# Helix Against a Greasy Groove: A Worked Example in Interface Design

A protein surface that mixes aromatic rings, prolines, histidines and a lone lysine poses an awkward chemical problem. A binder must cover the oily parts with side chains of the right size, yet still satisfy the polar groups around them. The target here is oxepin-CoA hydrolase / 3-oxo-5,6-dehydrosuberyl-CoA semialdehyde dehydrogenase from Cyclonatronum, in a sequence that may be only one domain of the protein. The binder is a minibinder of 94 residues. Structures and outcomes alike are computed, not measured, so whether any of these designs really binds is unknown.

Target sequence: MTLHELAQHIDKLQADTQPRWGKMTAQHMVEHLTSTLLLATGKNDVKVYTPQNQLAQMRAFLMSDKPIPRGVVSPAVGSELPKLRNESFEAAVSEFKAELSDFVAYYEANPEAVHINPAFGELSFPEWEQFMKKHFTHHFEQFGLLG

Starting binder, the first reference: EEKKYKEVVRLTVSYEDEEEKEELLAFLTFFAFFVEYFLDEKLKGLNFKLTATVTNSGGKITITISLEFDKTDEDVVIPVIKEVEKFFSALFKQ

Predicted starting complex, target first:
């Protein structure tokens, strides 16, 4: 399944869709995914938190075909939810779709660009695609969008 | 007679502001996914129950990995848990 095909499942999401686990609302989830697209295109910056000597093992996980294990980690981003950035759920979904299109266009124009992921270090476009596939799959499963 | 052993590996990290909290939560969540992947690969074929949580309270974030396994698998499981402890101790130079 391509990243584009996977991302189309967002169309099943409603503002009041409840997560199967965790405390995230639908709008928080969408804004969370969009934030990683902003990192991938260099619009935001973060440092690498993974120690240098562990990056190879983290990247092996990233590039594996194995999905993120479901239901073993409590994926609630803390006990307090971040502030919402968009005025509405519909605006958040619109931004997600725009930033996903920009992600593809950005790397078409800048095929050698790399940007930092806080867990995996500097990622190229194929590595960012793999990250997005795992990340979208995990959160789409969290909200029952994949079955 | 014998039953299950349970081992818990825990890391607690403090943060100073909201931006650092958000970055650490995101990182630690993916780190926990990596630990789950690592344990699933290293303990493939064994009977075990793995629980991982990332919680935030009182200016601190805690990762807790809990692994329940058959006593008869102790010689295989304990060394793998020690590898997870090494991953945790390398974070933030603990």
């Amino acid at each position: 399944m391509t990243l584009h095909e996977l991302a189309q499942h967002i169309d099943k999401l409603q503002a009041d869709t409840q997560p199967r686990w965790g405390k995230m609302t639908a709008q928080h989830m969408v804004e969370h995914l969009t934030s990683t697209l902003l990192l991938a295109t260099g619009k935001n910056d973060v440092k690498v938190y993974t120690p240098q000597n562990q990056l190879a093992q983290m990247r092996a996980f990233l590039m594996s075909d194995k999905p993120i294990p479901r239901g073993v980690v409590s994926p609630a981003v803390g006990s307090e939810l971040p502030k919402l950035r968009n005025e509405s759920f519909e605006a958040a979904v619109s931004e997600f779709k725009a930033e996903l299109s920009d992600f593809v266009a950005y790397y078409e124009a800048n095929p050698e660009a790399v940007h930092i992921n806080p867990a995996f270090g500097e990622l190229s476009f194929p590595e960012w695609e793999q990250f997005m596939k795992k990340h979208f799959t995990h959160h789409f499963e969290q909200f029952g969008l994949l079955g | 007679e014998e039953k299950k052993y349970k081992e818990v590996v825990r890391l607690t990290v403090s943060y100073e502001d909201e931006e650092e909290k958000e970055e650490l939560l995101a990182f630690l969540t993916f780190f926990a996914f990596f630990v789950e992947y690592f344990l699933d690969e290293k303990l493939k074929g064994l009977n075990f129950k793995l629980t991982a949580t990332v919680t935030n309270s009182g200016g601190k974030i805690t990762i807790t990995i809990s692994l329940e396994f058959d006593k008869t698998d102790e010689d295989v499981v304990i060394p793998v848990i020690k590898e997870v402890e090494k991953f945790f101790s390398a974070l933030f130079k603990q």

On the target, F61, I68, F120 and F131 supply much of the nonpolar surface, with H135 and H138 close by. Y49 and T50 lie in a loop to one side, and K66 brings a positive charge. The binder answers mainly with helix 1. Its F27, F30, F33, F34 and Y37 face the target, while E23 reaches Y49 and E41 pairs with K66. Strand 2 and helix 2 add contacts at the margins. Each variant below is compared with the reference of the moment, and a substitution is carried forward only when its variant becomes the new reference.

## 1. Q94N

With Q94N, the binder is predicted to hold the target about as firmly as before. Position 94 is the last residue of the binder, in a loop. Neither the glutamine nor the asparagine makes a steady contact with the target. The exchange also keeps a neutral polar side chain and shortens it only slightly, which probably explains why so little changes. The reference stays as it was.

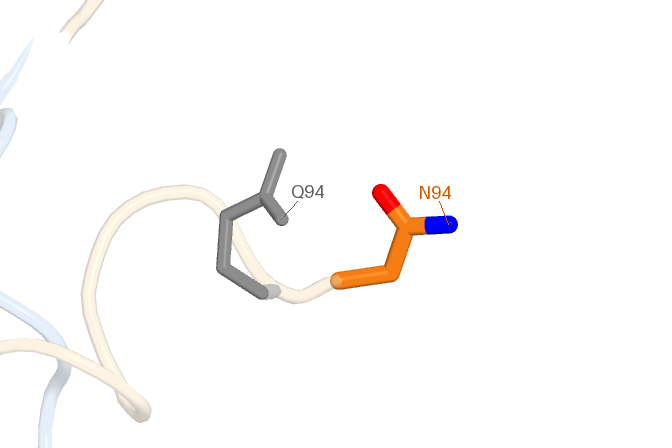
Close-up of Q94N, with the old side chain in gray and the new one in orange; no target residue is close enough to be drawn. Dashes in these pictures mark polar contacts in a single prediction; the text counts only contacts that most of the models share.

## 2. F31E and N56H

Predicted binding after F31E and N56H together is weaker. On helix 1, the binder's F31 only grazes the target's Q54 and M58; E31 packs against M58 and hydrogen-bonds to T50. On strand 2, N56 offers a backbone hydrogen bond to S79. H56 instead packs against A76 and E80, and its side chain bonds to the backbone of E80. Elsewhere, the binder's F87 loses its contact with Q57. One plausible cost is the placing of a charged glutamate against nonpolar M58, but the pair cannot be separated. The reference is unchanged.

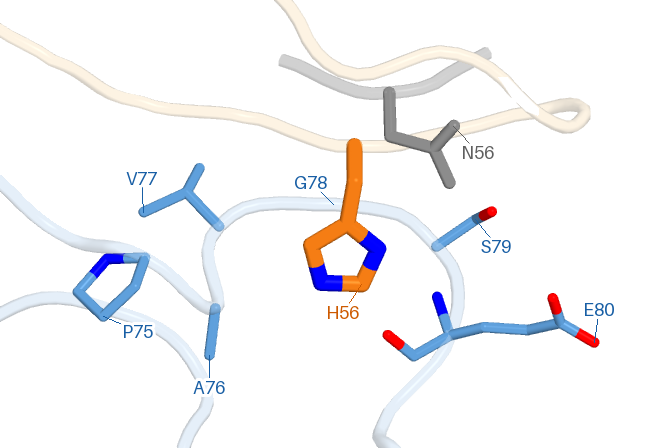
Close-up of N56H with the target's P75, A76, V77, G78, S79 and E80.

## 3. F30W

When you put F30W into the binder, predicted affinity for the target rises by a large margin. Residue 30 sits midway along helix 1. As phenylalanine it packs against the target's F120, F131 and H135. As tryptophan it keeps all three and adds F61 and I68. The likely reason is size: the larger aromatic side chain covers more of the nonpolar surface. This substitution was made alone, so the gain belongs to it. F30W is carried forward, and the variant becomes the new reference.

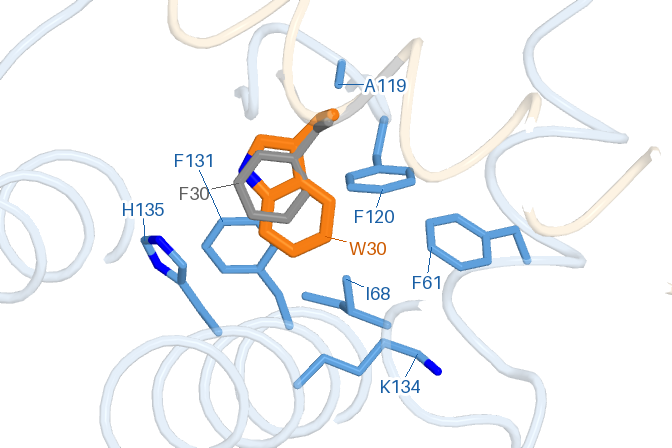
Close-up of F30W with the target's F61, I68, A119, F120, F131, K134 and H135.

## 4. F27L

Were the binder to take on F27L, the expected result would be a loss of binding. F27 lies one helical turn before W30 and packs against the target's Y49, T50 and A119. L27 keeps Y49 and A119 and picks up P118, but gives up T50. Around it, E23 and L24 lose their packing on Y49, while K21 gains a hydrogen bond to the backbone of E80 and F87 packs on Q54. Leucine is smaller than phenylalanine and has no aromatic ring, which may leave this side of the interface less well filled. The reference keeps F27.

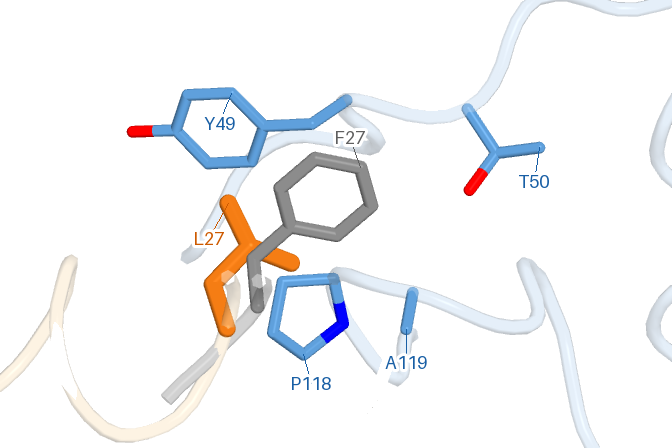
Close-up of F27L with the target's Y49, T50, P118 and A119.

## 5. F27L and F34H

Variant F27L with F34H, scored against the target: a large predicted loss in affinity. L27 makes the same exchange of contacts as when it stands alone. F34, farther along helix 1, packs against the target's Q57, M58 and F61, and H34 touches the same three residues. E23 also loses both its packing and its hydrogen bond at Y49. Since F27L alone costs less, F34H probably adds to the harm, perhaps because histidine is more polar than phenylalanine beside M58 and F61. Neither substitution is kept.

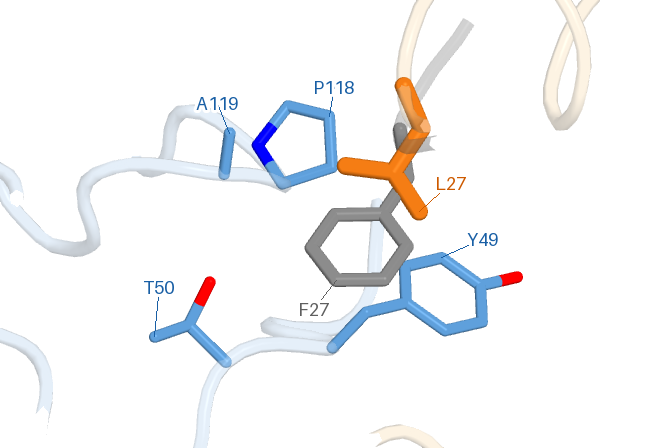
Close-up of F27L with the target's Y49, T50, P118 and A119.

## 6. F33K and F34L

With F33K and F34L, the binder is predicted to hold the target far less firmly. In the reference, F33 packs against the target's F61, I68 and H138, while its neighbor F34 covers Q57, M58 and F61. For this variant the model settles on no reliable placement, so the new contacts of K33 and L34 cannot be read. Trading a nonpolar ring for a charged lysine beside F61 and I68 is a reasonable suspect, but the pair does not isolate it. The reference remains in place.

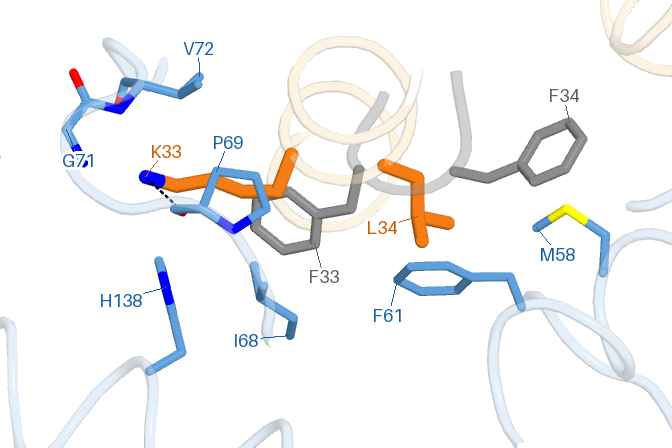
Close-up of F33K and F34L with the target's M58, F61, I68, P69, G71, V72 and H138.

## 7. E23V and F33R

Predicted binding after E23V and F33R is much weaker. E23, near the start of helix 1, packs against the target's V46 and Y49 and hydrogen-bonds to Y49. V23 keeps V46 and gains P118, but loses Y49 altogether. R33, by contrast, retains F61, I68 and H138, adds P69 and forms a hydrogen bond to H138. Its contact list therefore looks richer, not poorer. A charged side chain among nonpolar neighbors may still be costly, yet the blame cannot be divided between the two changes. Neither is carried forward.

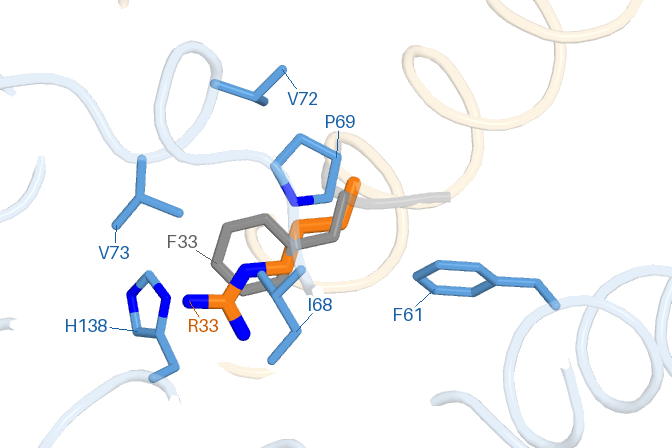
Close-up of F33R with the target's F61, I68, P69, V72, V73 and H138.

## 8. F34M

When you put F34M into the binder, predicted affinity for the target falls steeply. F34 packs against the target's Q57, M58 and F61, and M34 packs against exactly the same residues. The contact list alone does not explain the result. Methionine is nonpolar too, so the missing aromatic ring is a possible reason. With only one substitution made, the loss does belong to position 34. The reference keeps its phenylalanine.

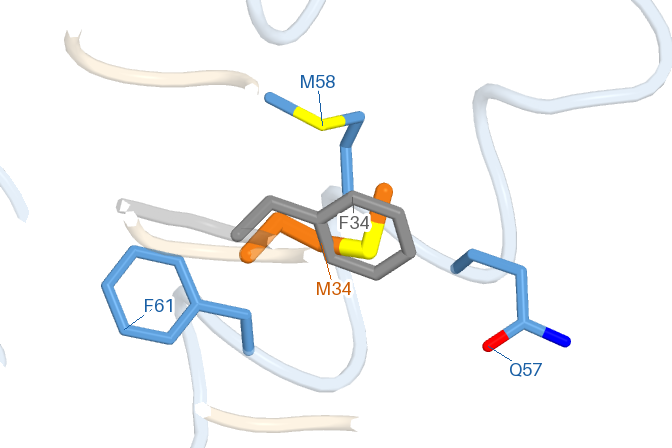
Close-up of F34M with the target's Q57, M58 and F61.

## 9. E36R and F87D

Were the binder to take on E36R and F87D, the expected result would be almost no change in binding. E36, on helix 1, packs against the target's P69 and G71 and hydrogen-bonds to the backbone of G71. R36 keeps P69 and exchanges G71 for V72. On helix 2, F87 packs on Q57 and its backbone bonds to Q54; D87 loses the packing but keeps the backbone bond. New contacts appear nearby, including F33 on P69 and A52 on V73, and these may offset what is lost. The reference does not change.

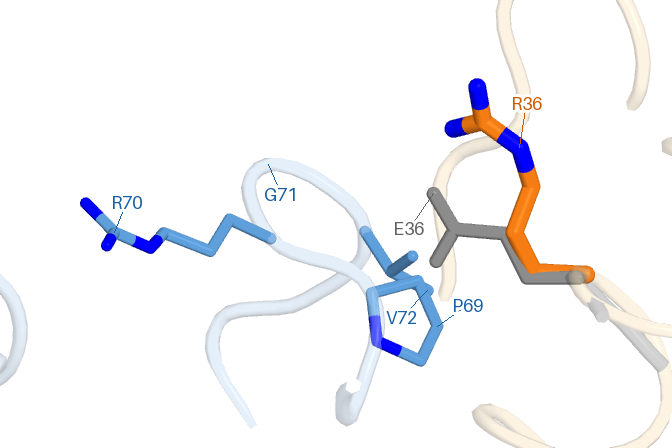
Close-up of E36R with the target's P69, R70, G71 and V72.

## 10. F34L

Variant F34L, scored against the target: a large predicted loss in affinity. Where F34 packs against the target's Q57, M58 and F61, L34 reaches only M58. A new contact between the binder's A32 and V72 does not make up the difference. Leucine is smaller and lacks the aromatic ring, so it probably covers too little of this patch. As a single substitution, it places the loss squarely at position 34. F34 stays in the reference.

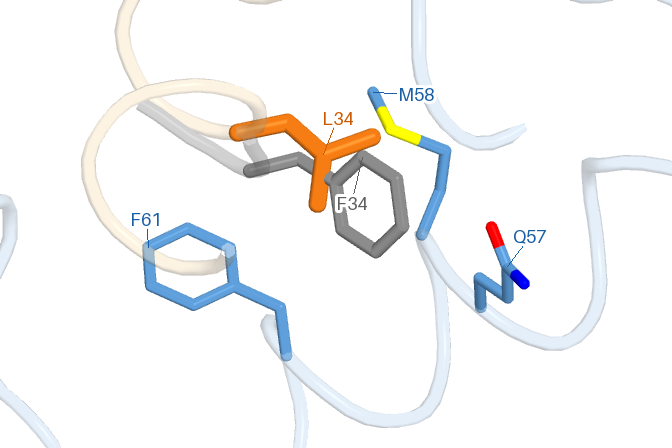
Close-up of F34L with the target's Q57, M58 and F61.

## 11. F27V and W30M

With F27V and W30M, the binder is predicted to hold the target far less firmly. V27 packs against the target's Y49, P118 and A119, losing the T50 contact of F27. M30 keeps F120, F131 and H135 and gains A119, but gives up the F61 and I68 contacts of W30. F31 moves into contact with Y49, T50 and A119, while F87 leaves Q57. Both substitutions replace an aromatic side chain with a smaller one, a likely source of the loss, though their shares are unknown. The reference retains F27 and W30.

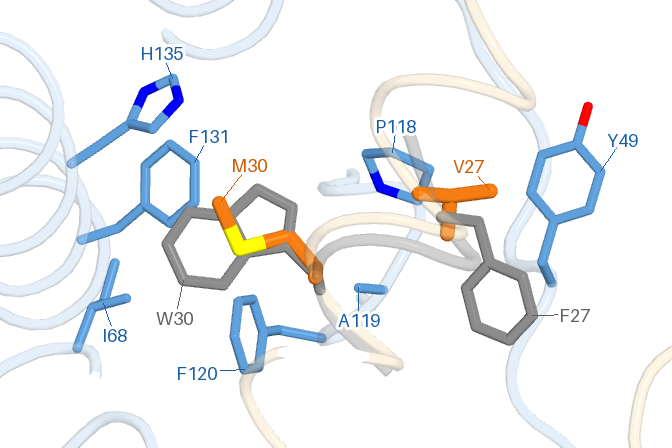
Close-up of W30M and F27V with the target's Y49, I68, P118, A119, F120, F131 and H135.

## 12. Y37H

Predicted binding after Y37H is about the same. Y37, toward the far end of helix 1, packs against the target's F61, S64 and K66. H37 keeps F61 and K66 and loses only S64. Histidine is smaller than tyrosine, but it still offers a flat ring with polar character, which may be enough here. The reference keeps Y37.

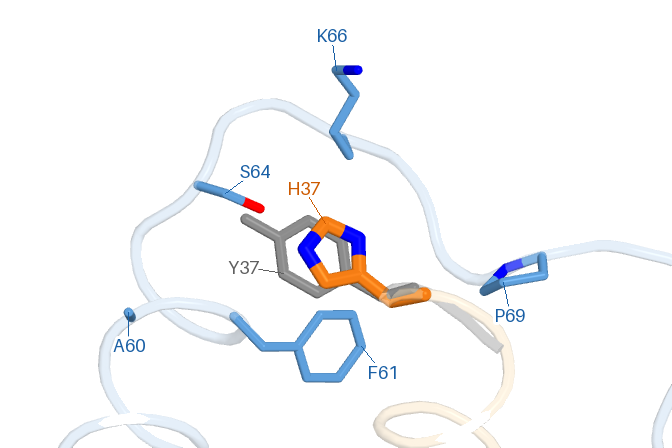
Close-up of Y37H with the target's A60, F61, S64, K66 and P69.

## 13. E23R and F27D

When you put E23R and F27D into the binder, predicted affinity for the target falls. R23 has no steady contact, whereas E23 packs on V46 and Y49 and hydrogen-bonds to Y49. D27 packs on Y49 and bonds to it, but loses the T50 and A119 contacts of F27. The whole pose shifts: W30 leaves F61 and F120 for T36 and P118. Putting a small, charged aspartate where a nonpolar ring had been may contribute, but the two changes arrive together. Neither is adopted.

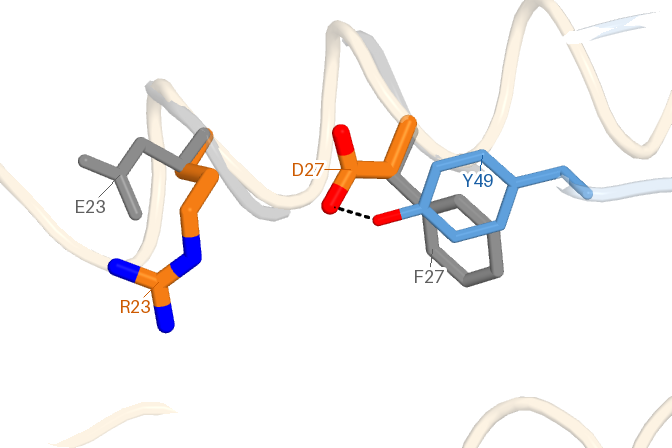
Close-up of F27D and E23R, with the old binder laid onto the new pose and the target's Y49 drawn.

## 14. F33Y and E36H

Were the binder to take on F33Y and E36H, the expected result would be an improvement in binding. F33 packs against the target's F61, I68 and H138. Y33 holds F61 and I68, adds P69 and V73, and now meets H138 through a hydrogen bond. H36 keeps the P69 contact of E36 but trades G71, along with the bond to its backbone, for V72. Tyrosine retains the aromatic ring while adding a polar group, a plausible advantage beside a histidine. Still, the credit belongs to the pair. Both substitutions are carried forward in a new reference.

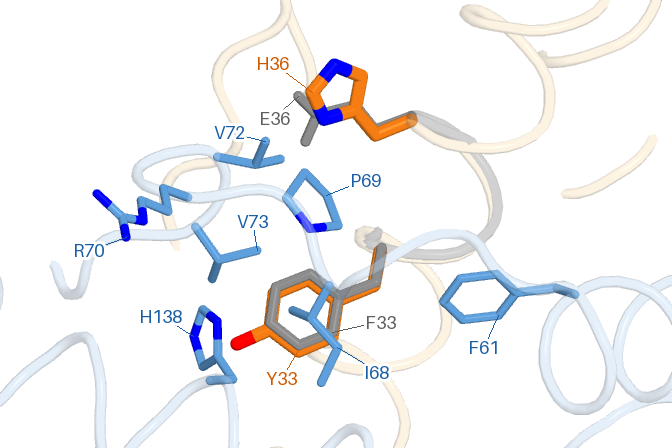
Close-up of F33Y and E36H with the target's F61, I68, P69, R70, V72, V73 and H138.

## 15. A52I

Variant A52I, scored against the target: almost no change in predicted affinity. A52 lies on strand 2, where its backbone hydrogen-bonds with the backbones of the target's V72 and S74 and its side chain packs on V73. I52 preserves those bonds and adds packing on V72. The larger nonpolar side chain evidently fits, but the extra contact brings no clear benefit. The reference keeps A52.

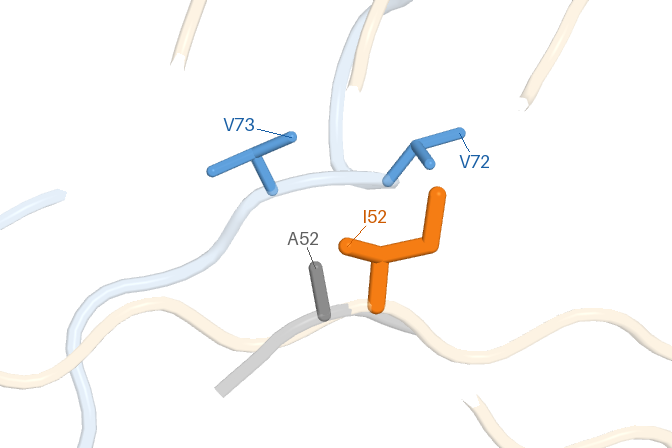
Close-up of A52I with the target's V72 and V73.

## 16. Y33M and A52N

With Y33M and A52N, the binder is predicted to hold the target far less firmly. M33 keeps F61, I68 and H138 in contact but loses P69, V73 and the hydrogen bond to H138. N52 packs on V72 and V73, yet the backbone bonds to V72 and S74 disappear. F87 also leaves Q57, while E22 gains P82. Methionine lacks tyrosine's ring and its polar group, which may explain part of the loss; the rest could come from the strand. The reference is unchanged.

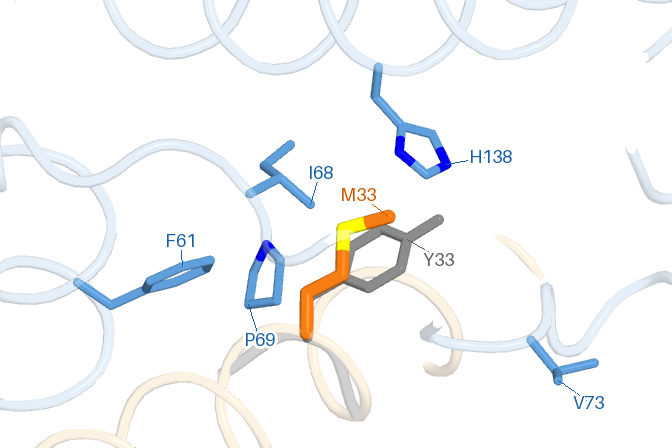
Close-up of Y33M with the target's F61, I68, P69, V73 and H138.

## 17. V54I and S57E

Predicted binding after V54I and S57E is stronger. Both positions lie on strand 2. V54 only brushes the target's V73, S74, P75, A76 and S79, and I54 grazes fewer of them. Residue 57 has no steady contact as either serine or glutamate. The one recorded gain is elsewhere, where Y37 packs on A60. These contacts do not explain the improvement, and the pair leaves its source open. Both substitutions are carried forward.

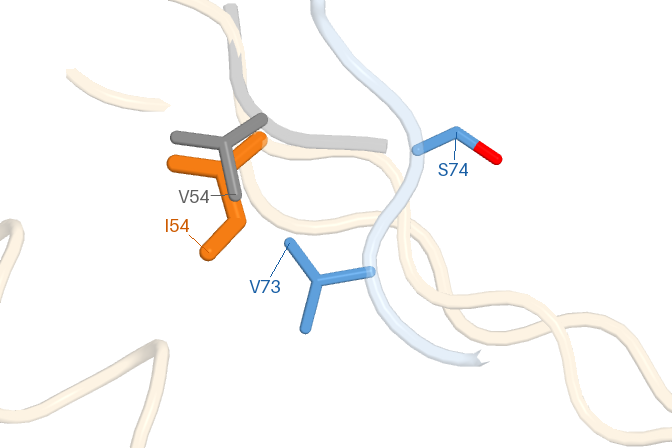
Close-up of V54I with the target's V73 and S74.

## The final design

The last reference is the best design overall, with predicted binding far stronger than that of the starting binder. It carries F30W, F33Y, E36H, V54I and S57E.

Final binder sequence: EEKKYKEVVRLTVSYEDEEEKEELLAFLTWFAYFVHYFLDEKLKGLNFKLTATITNEGGKITITISLEFDKTDEDVVIPVIKEVEKFFSALFKQ

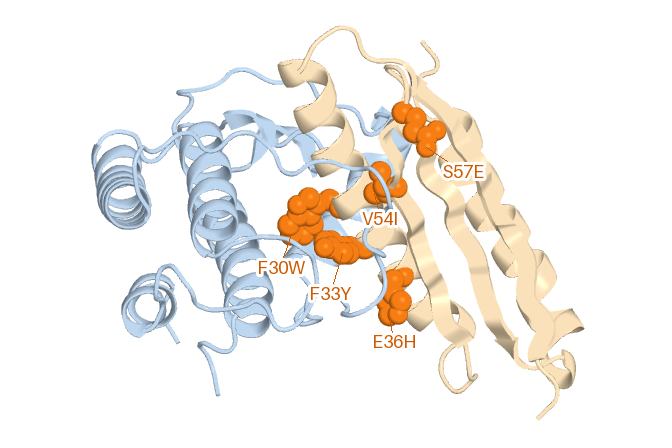
The whole final complex, with the target in pale blue, the binder in pale orange and the side chains that differ from the start as orange spheres.

## What this target wants from a binder

The predictions favor a helix that lays a run of aromatic side chains across the target's nonpolar surface. Position 30 wants the largest: tryptophan clearly outdoes phenylalanine against F61, I68, F120, F131 and H135. Position 34 wants phenylalanine. Leucine and methionine each cause a large loss alone, and histidine appears harmful too, though it was tried only beside F27L. Position 27 also favors phenylalanine; leucine alone is worse, and valine and aspartate appear only in losing pairs.

At position 33, an aromatic side chain looks best. Tyrosine arrives in a winning pair, while lysine, arginine and methionine all sit in pairs that lose heavily. Position 23 seems to suit glutamate, which reaches Y49; valine and arginine both lose that contact, again in losing pairs. Acidic residues at 40 and 41 form salt bridges with K66 in the final model, a sensible match of charge that no variant tests.

Other positions are more forgiving. Residue 37 accepts histidine in place of tyrosine, 52 accepts isoleucine, and 94 hardly matters. Position 36 tolerates arginine in one pair and histidine in another. On strand 2, it seems prudent to preserve the backbone bonds to V72 and S74, although their loss was seen only alongside Y33M.

What the predictions advise against is shrinking the central aromatic side chains or putting charge among them. They also counsel caution in counting contacts: F34M keeps every listed neighbor and still fares far worse, while V54I with S57E improves the prediction with almost nothing new to show at the interface.